An arginine on one helix of the target, phosphoenolpyruvate carboxykinase from Pseudomonas, stood in the middle of the site, flanked by leucines. The starting design, a 71-residue minibinder, laid three helices around it.

Target sequence: MGFNNFSDELAVLEIVRSANFVRPGKLTSGQIYLALIRLQSDVPAAGEFMAMIDELVKEGLLVSAAVLEHDISFPYVQHIVLGVTETGAAVLENLSFQADLFYM

Starting binder: MSSFSSFFSSYFLSDYRRRFDRLLENDPEFAAKLKQGSDAADAYEDGDEERARRILRSAFRDAEEDRRRRQ

Here is the predicted structure of the unmutated complex.
């Protein structure tokens, strides 16, 4: 397993939520990866990243509008991600609430 | 609630949102690339899967090139 983790999964959820807040619309896995690369110094490799997106969708934290199968020009299955589910948003809100209490 | 929520995770999310907003404000190329996702979704909903796939490949290629430049 080249990768983990909770913090990268949280980063993806936050990226999707932040993008939809500022610019409503759908994101491809590639755009999410671009954002992750710009915001973190250590990111998973492309294959591990794509698997992480798929897992977040399967766990019910991200909404996928479409799944596009790989082909010879593009070796990864991609999602067109609509947004964060209520469950995904709750994960982010719960952590934000605890941060507010901690900083008091 | 989650007892695994750590100070680092909570601080990380708050800082992440601010940095994302700054990135959008300060890098028009990045902002334009995020719009491409909506274009791909529109193409897919119109039944133009080939165009959607072209947009998706371009977005991924841009991300990998950006990763390479930052390493």
């Amino acid at each position: 397993m080249g990768f983990n983790n909770f913090s990268d999964e949280l980063a993806v959820l936050e990226i999707v939520r932040s993008a939809n807040f500022v610019r409503p619309g759908k994101l491809t896995s590639g755009q999410i990866y671009l954002a992750l690369i710009r915001l973190q110094s250590d990111v998973p490799a492309a294959g591990e990243f794509m698997a992480m997106i798929d897992e977040l969708v399967k766990e019910g934290l991200l909404v996928s509008a479409a799944v596009l199968e790989h082909d010879i020009s593009f070796p990864y299955v991609q999602h067109i991600v609509l947004g964060v589910t209520e469950t995904g948003a709750a994960v982010l809100e719960n952590l934000s609430f605890q941060a507010d209490l901690f900083y008091m | 609630m989650s007892s695994f929520s750590s100070f680092f995770s909570s601080y990380f999310l708050s800082d992440y949102r601010r940095r994302f907003d700054r990135l959008l404000e300060n890098d028009p190329e990045f902002a334009a690339k995020l719009k491409q996702g909506s274009d791909a979704a529109d193409a897919y909903e119109d039944g133009d899967e080939e165009r959607a796939r072209r947009i998706l490949r371009s977005a991924f290629r841009d991300a990998e090139e950006d990763r390479r430049r930052r390493q």

Nothing was measured in a laboratory; structures and outcomes alike were computed. Each variant was compared with the baseline, the best design up to that point, and every substitution was in the binder.

The first variant combined Gln36 to Glu, Ala40 to Ile, Glu45 to Arg and Arg70 to Ile. Glu45 had formed a salt bridge with target Lys26, and Arg70 had lain against target Arg38. The net effect was to reduce predicted binding. Ile70 only grazed target Ile37, while Arg45 set a positive charge beside Lys26, a plausible cost, though not one isolated here.

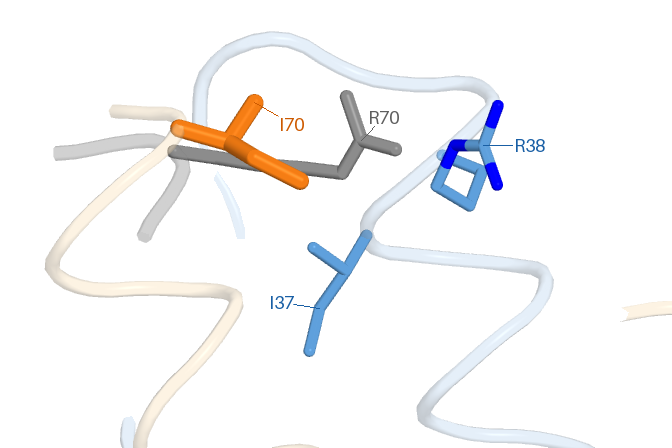
Arg70 to Ile near target Ile37 and Arg38, with the old side chain gray, the new one orange and target residues blue. Each close-up shows one of several predicted models, with close polar atoms joined by dashes; the discussion ignores those that don't recur across predictions.

Phe7 to Leu and Ser10 to Arg replaced a ring resting on target Phe102 and a hydrogen bond to the backbone of target Leu95. Affinity was estimated to be close to the baseline's. Neither new residue held a steady contact, suggesting that the old ones contributed little.

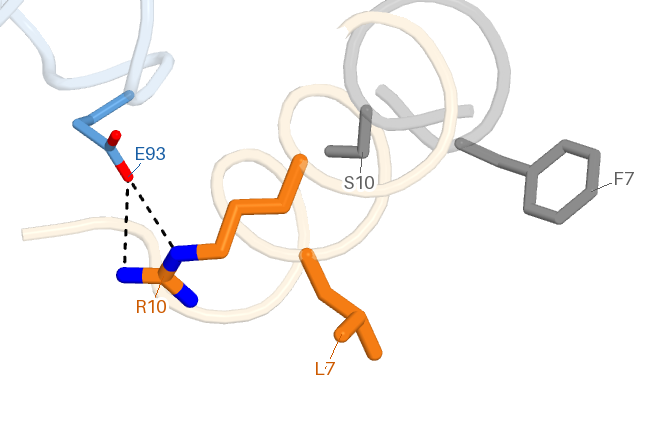
Ser10 to Arg and Phe7 to Leu with target Glu93, the old binder overlaid on the new pose.

Ala40 to Asn came with Arg67 to Ser, where the arginine had hydrogen-bonded to target Tyr33 and leaned on Ile37 and Val43. Modelled in complex, this seemed a weaker binder. Asn40 found no lasting partner and Ser67 kept only Ile37, so the arginine's reach may have mattered.

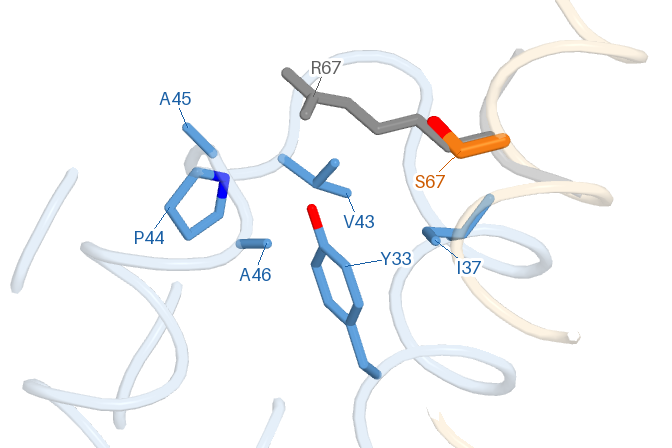
Arg67 to Ser beside target Tyr33, Ile37 and Val43.

Phe7 to Met was paired with Tyr16 to Asp. The tyrosine had sat among target Ala11, Ile15 and Leu39, hydrogen-bonding to Gln40. With these substitutions, the predicted interaction was severely undermined. The binder could not be placed reliably, but burying a carboxylate in that greasy patch was the likeliest trouble.

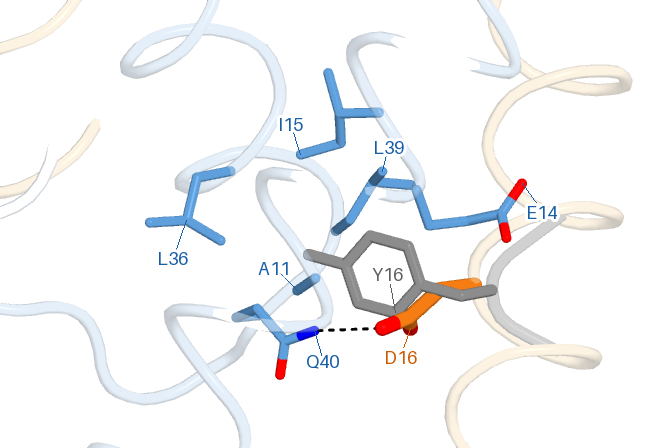
Tyr16 to Asp among target Ala11, Ile15, Leu39 and Gln40.

Next came Ser5 to Glu, at the fringe, and Arg53 to Met, whose arginine had touched target Leu68 and Glu69 and paired with Asp71. On evaluation, they neither helped nor hurt computed binding. Met53 lay against target Leu68 and Gln78, so the salt bridge looked dispensable.

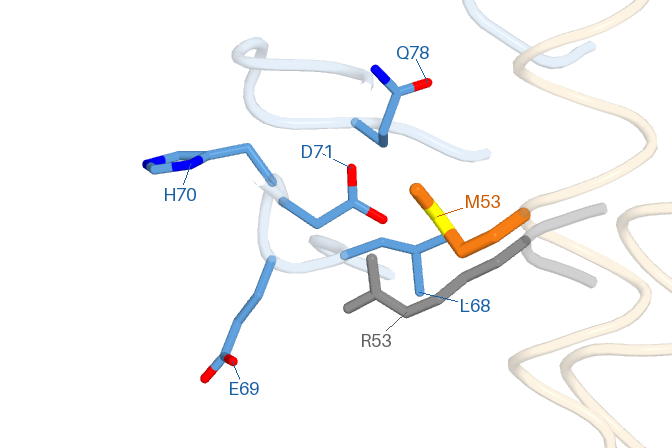
Arg53 to Met near target Leu68, Asp71 and Gln78.

Arg17 to Val, Ala40 to Met, Phe60 to Trp and Arg67 to His went in together. Arg17 had contacted target Glu14 and Phe21, and Phe60 had filled a pocket of target Tyr33, Ala46, Met50, Phe74 and Tyr76. Predicted binding suffered badly. No trustworthy arrangement emerged; tryptophan may have overfilled the pocket, although both arginines were also gone.

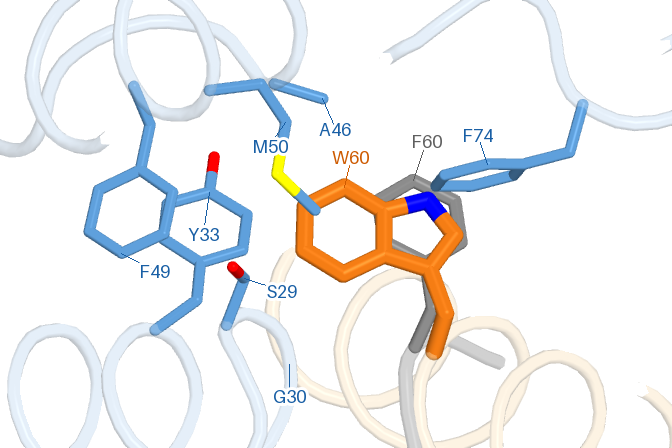
Phe60 to Trp among target Tyr33, Ala46, Met50 and Phe74.

Phe30 to Lys and Gln36 to Met altered a ring covering target Leu34, Ala35 and Arg38, and a glutamine brushing target Gln31. What they did was sharply reduce predicted binding. The pose became uncertain, perhaps because lysine brought positive charge to a nonpolar surface beside Arg38.

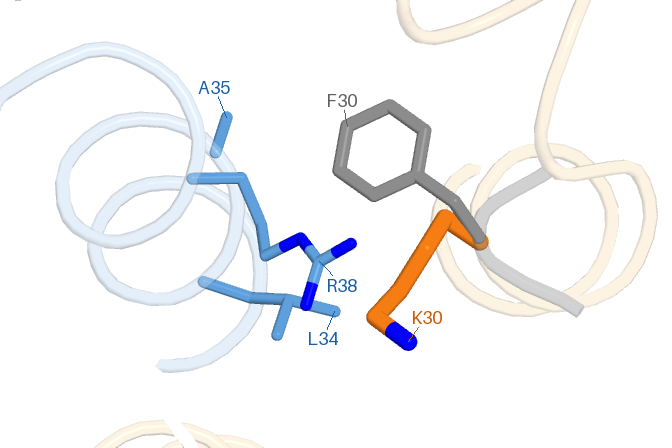
Phe30 to Lys beside target Leu34, Ala35 and Arg38.

Another variant carried Arg22 to Asp, Lys33 to Ala, Ser38 to Gly and Glu64 to Ala. Lys33 had rested on target Leu34, and the backbones at binder positions 33 and 38 had bonded to target Gln31 and Lys26. Estimated affinity fell below the baseline's. Those bonds survived, leaving the lost side-chain packing at 33 as one candidate cause.

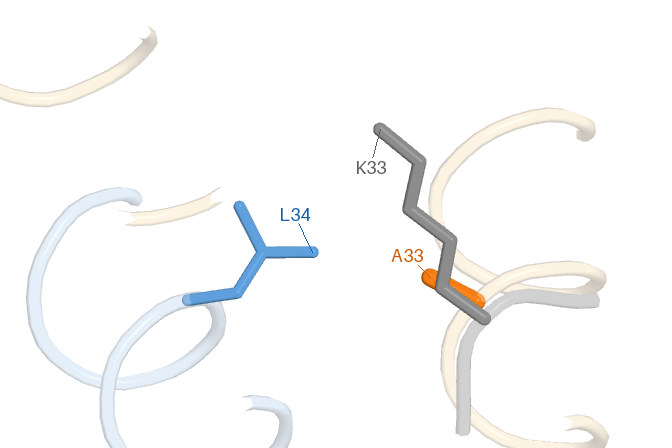
Lys33 to Ala beside target Leu34.

Phe7 to Val and Glu45 to Val changed the partners of target Phe102 and Lys26. The modelled variant appeared to bind more weakly. Val7 made no steady contact and Val45 scarcely reached Lys26. Binder Asp42 took over the salt bridge, apparently without making up the loss.

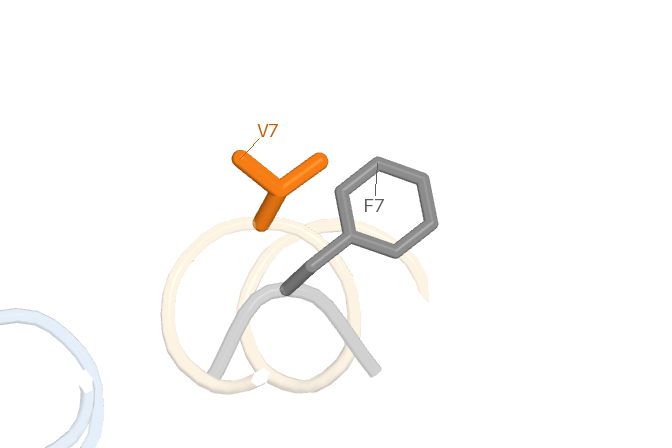
Phe7 to Val, with the old binder overlaid on the new pose.

Phe7 to Leu returned with Gln36 to Arg, at positions facing target Phe102 and Gln31. The computed interaction was undisturbed. Leu7 settled on target Tyr103 and Arg36 merely skimmed Gln31, consistent with both positions being peripheral.

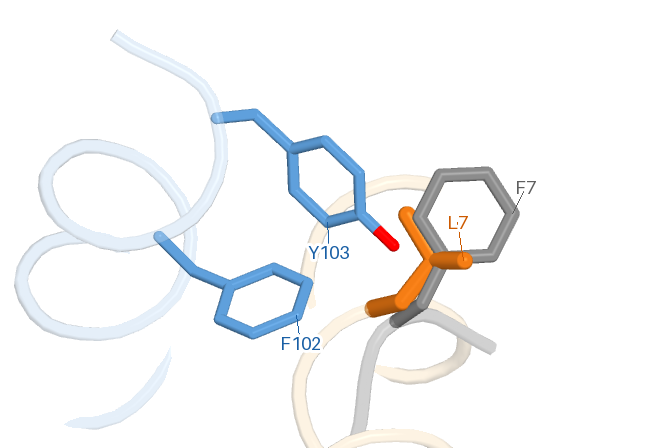
Phe7 to Leu near target Phe102 and Tyr103.

Phe7 to Pro and Lys33 to Ala replaced side chains lying on target Phe102 and Leu34. Evaluated together, they hurt predicted binding. Both contacts disappeared, as did the backbone bond from binder Ser38 to target Lys26. Ala33 was again suspect, though proline could also have disturbed the first helix.

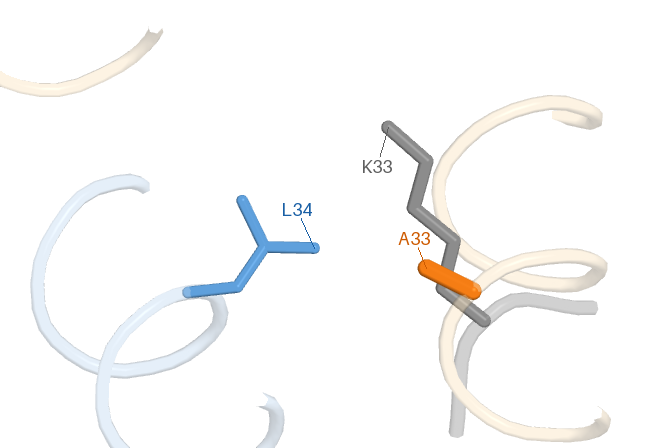
Lys33 to Ala next to target Leu34.

Ser5 to Arg, Tyr16 to Leu, Phe20 to Lys and Lys33 to Asn followed. Phe20 had covered target Ser18, Ala19 and Leu39, adjoining the patch under binder Tyr16. Here predicted binding was essentially unaffected. Leu16 retained target Ala11 and Leu39, Lys20 paired with target Glu14 despite nearby target Arg17, and Asn33 packed against and bonded to target Gln31. New polar contacts may have offset lost packing.

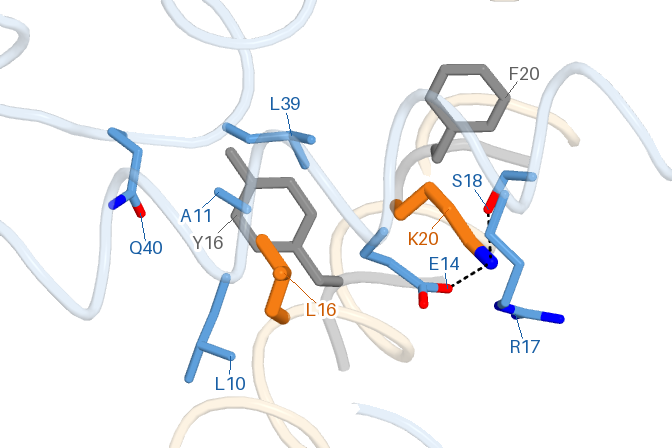
Tyr16 to Leu and Phe20 to Lys near target Ala11, Glu14, Ser18 and Leu39.

Arg19 to Tyr and Glu45 to Asp involved a hydrogen bond to the backbone of target Leu39 and the salt bridge to target Lys26. Their effect was to lower predicted binding. Tyr19 touched Leu39 without that bond, and Asp45 hardly met Lys26, suggesting that charge was insufficient without glutamate's length.

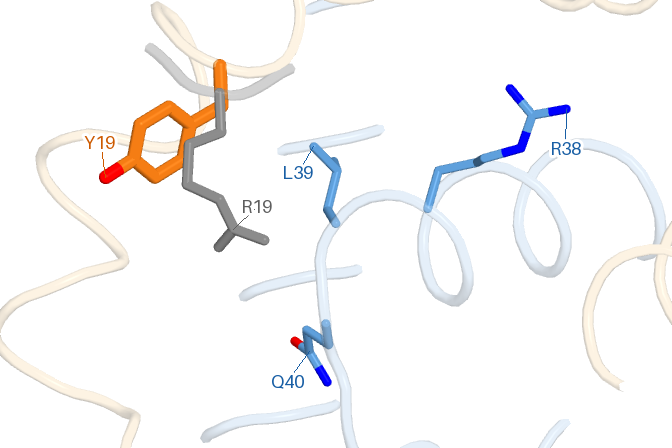
Arg19 to Tyr beside target Arg38, Leu39 and Gln40.

Tyr16 to Ile was combined with Leu34 to Met. The tyrosine had occupied the patch around target Ala11, and the leucine had touched target Leu27 and Gln31. Affinity was estimated to be higher than the baseline's, and both substitutions were carried forward. Ile16 kept nonpolar contact with target Ala11 and Leu39, while Met34 added target Pro24 and Leu34. The flexible methionine may have fitted more fully, but either change could have been responsible.

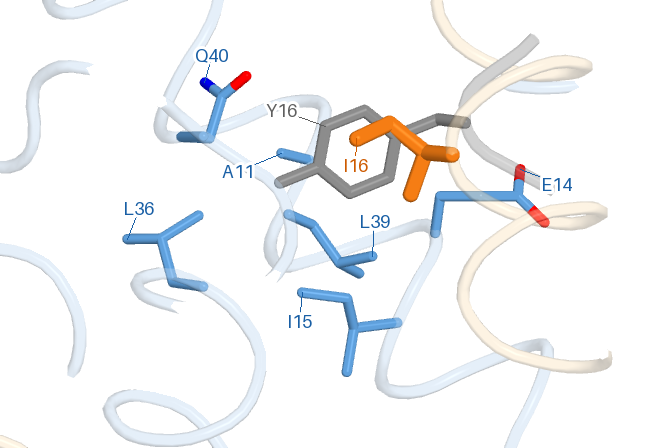
Tyr16 to Ile among target Ala11, Glu14, Leu39 and Gln40.

On this new baseline came Ser3 to Leu, at a position without steady contacts, and Tyr44 to Trp, over target Ala66, Leu68 and Ile80. The modelled complex seemed tighter, and both were kept. Leu3 stayed unengaged while Trp44 met the same strand residues, so the larger ring probably covered them better.

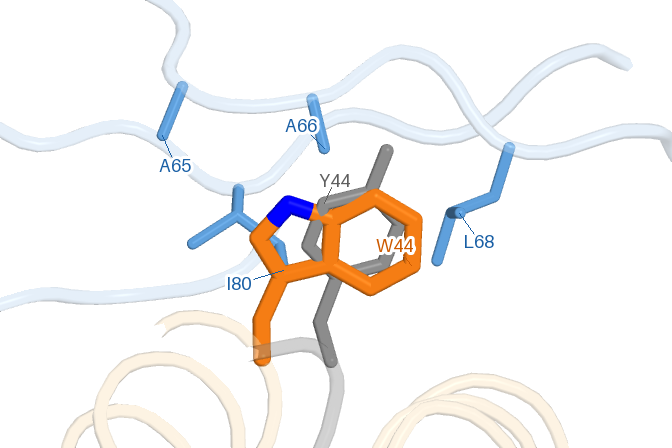
Tyr44 to Trp against target Ala66, Leu68 and Ile80.

Phe4 to Leu accompanied Ser10 to Arg. Phe4 had no regular partner, and Ser10 by now only brushed target Leu95 and Ser96. The predicted interaction remained much as it was. Arg10 gained a salt bridge with target Asp100, perhaps too exposed to water to add much.

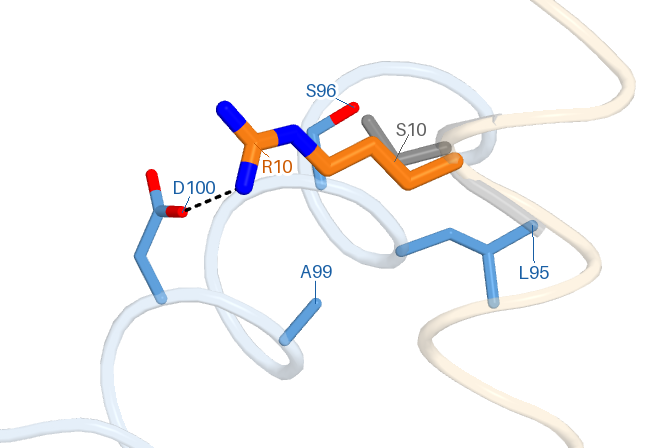
Ser10 to Arg near target Leu95, Ser96 and Asp100.

Ser9 to Ala and Glu64 to Leu changed residues that had touched target Leu95 and, faintly, Ala46. They neither helped nor hurt computed binding. Ala9 kept Leu95 and Leu64 only grazed target Tyr33 and Ala46, leaving the interface nearly unchanged.

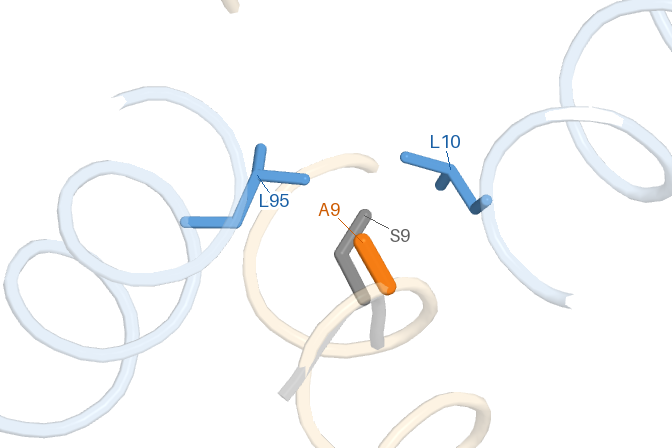
Ser9 to Ala beside target Leu10 and Leu95.

Phe30 to Tyr was tried with Leu56 to Arg. Phe30 had lain on target Ala35 and Arg38, and Leu56 among target Thr28, Leu68, Gln78 and Ile80. Predicted binding suffered heavily. Tyr30 bonded to the backbone of target Gln31 but left Arg38; Arg56 paired with target Asp71 but left Thr28 and Ile80. The new bonds presumably failed to repay the cost of burying polar groups.

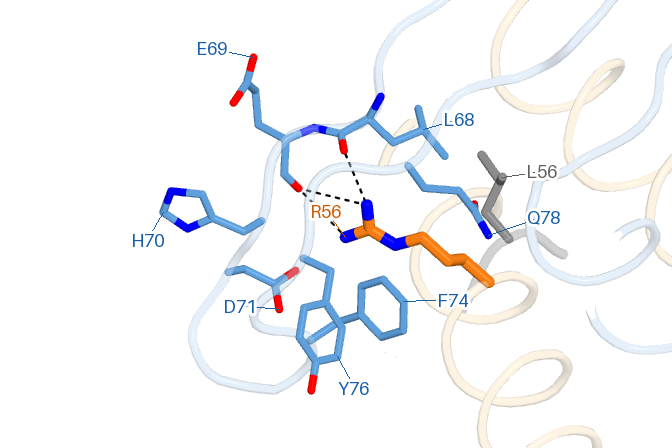
Leu56 to Arg near target Leu68, Glu69, Asp71 and Gln78.

Arg19 to Gly, Phe20 to Tyr, Leu56 to Ala and Glu64 to Leu were then combined. Arg19 had bonded to target Leu39, Phe20 had covered target Ile15, Ser18, Ala19, Ala35 and Leu39, and Leu56 had sat between target Thr28 and the strands. Predicted binding improved, and all were retained. Tyr20 kept the same neighbours, Gly19 nearly lost Leu39, and Ala56 touched Thr28 while its backbone bonded to target Gln78. Alanine may have let the third helix settle closer, but the contacts did not clearly explain the gain.

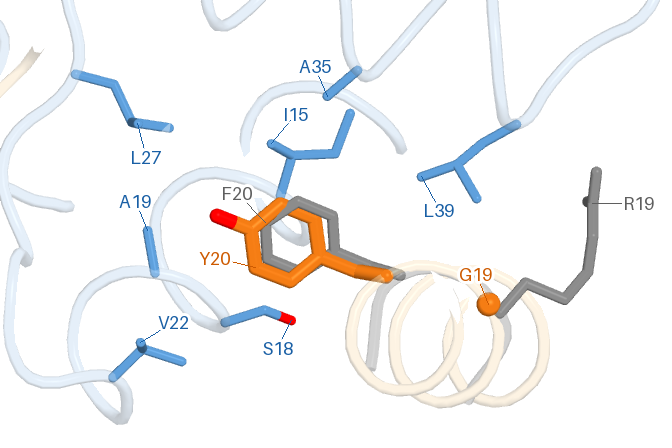
Phe20 to Tyr and Arg19 to Gly near target Ile15, Ser18, Ala35 and Leu39.

That variant was the best overall, with a confidently modelled interface and far better predicted binding than the start. It carried Ser3 to Leu, Tyr16 to Ile, Arg19 to Gly, Phe20 to Tyr, Leu34 to Met, Tyr44 to Trp, Leu56 to Ala and Glu64 to Leu.

Final binder: MSLFSSFFSSYFLSDIRRGYDRLLENDPEFAAKMKQGSDAADAWEDGDEERARRIARSAFRDALEDRRRRQ

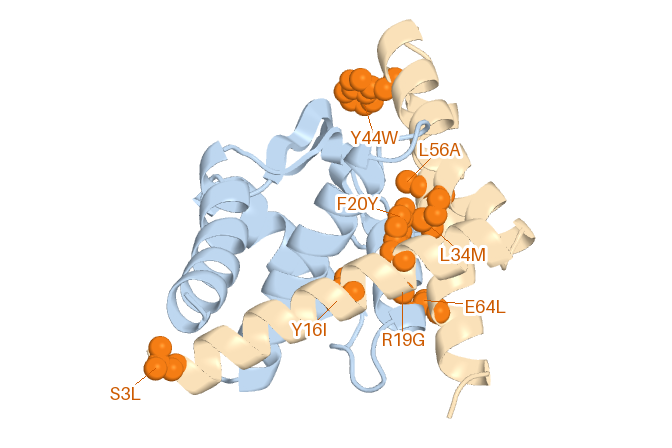
The final complex, target pale blue and binder pale orange, with side chains that differ from the start as orange spheres.

The predictions favored nonpolar packing from all three binder helices. The first offered an aliphatic residue at 16 and an aromatic at 20 around target Leu39. The second placed phenylalanine at 30 against target Ala35 and Arg38, methionine at 34 by target Leu27, and a large aromatic at 44 on the strands. The third had alanine at 56 and phenylalanine at 60, in the pocket by target Tyr33. Around these, the favored designs kept Asp27 and Asp66 paired with target Arg38, glutamate at 45, arginine at 67, and more than alanine at 33.

The predictions disfavored charge at 16, 30 or 56, and possibly a hydroxyl at 30 or extra bulk at 60, while salt bridges gained at 10 or lost at 53 made little difference. Because substitutions always came in groups, each of these preferences remained an inference.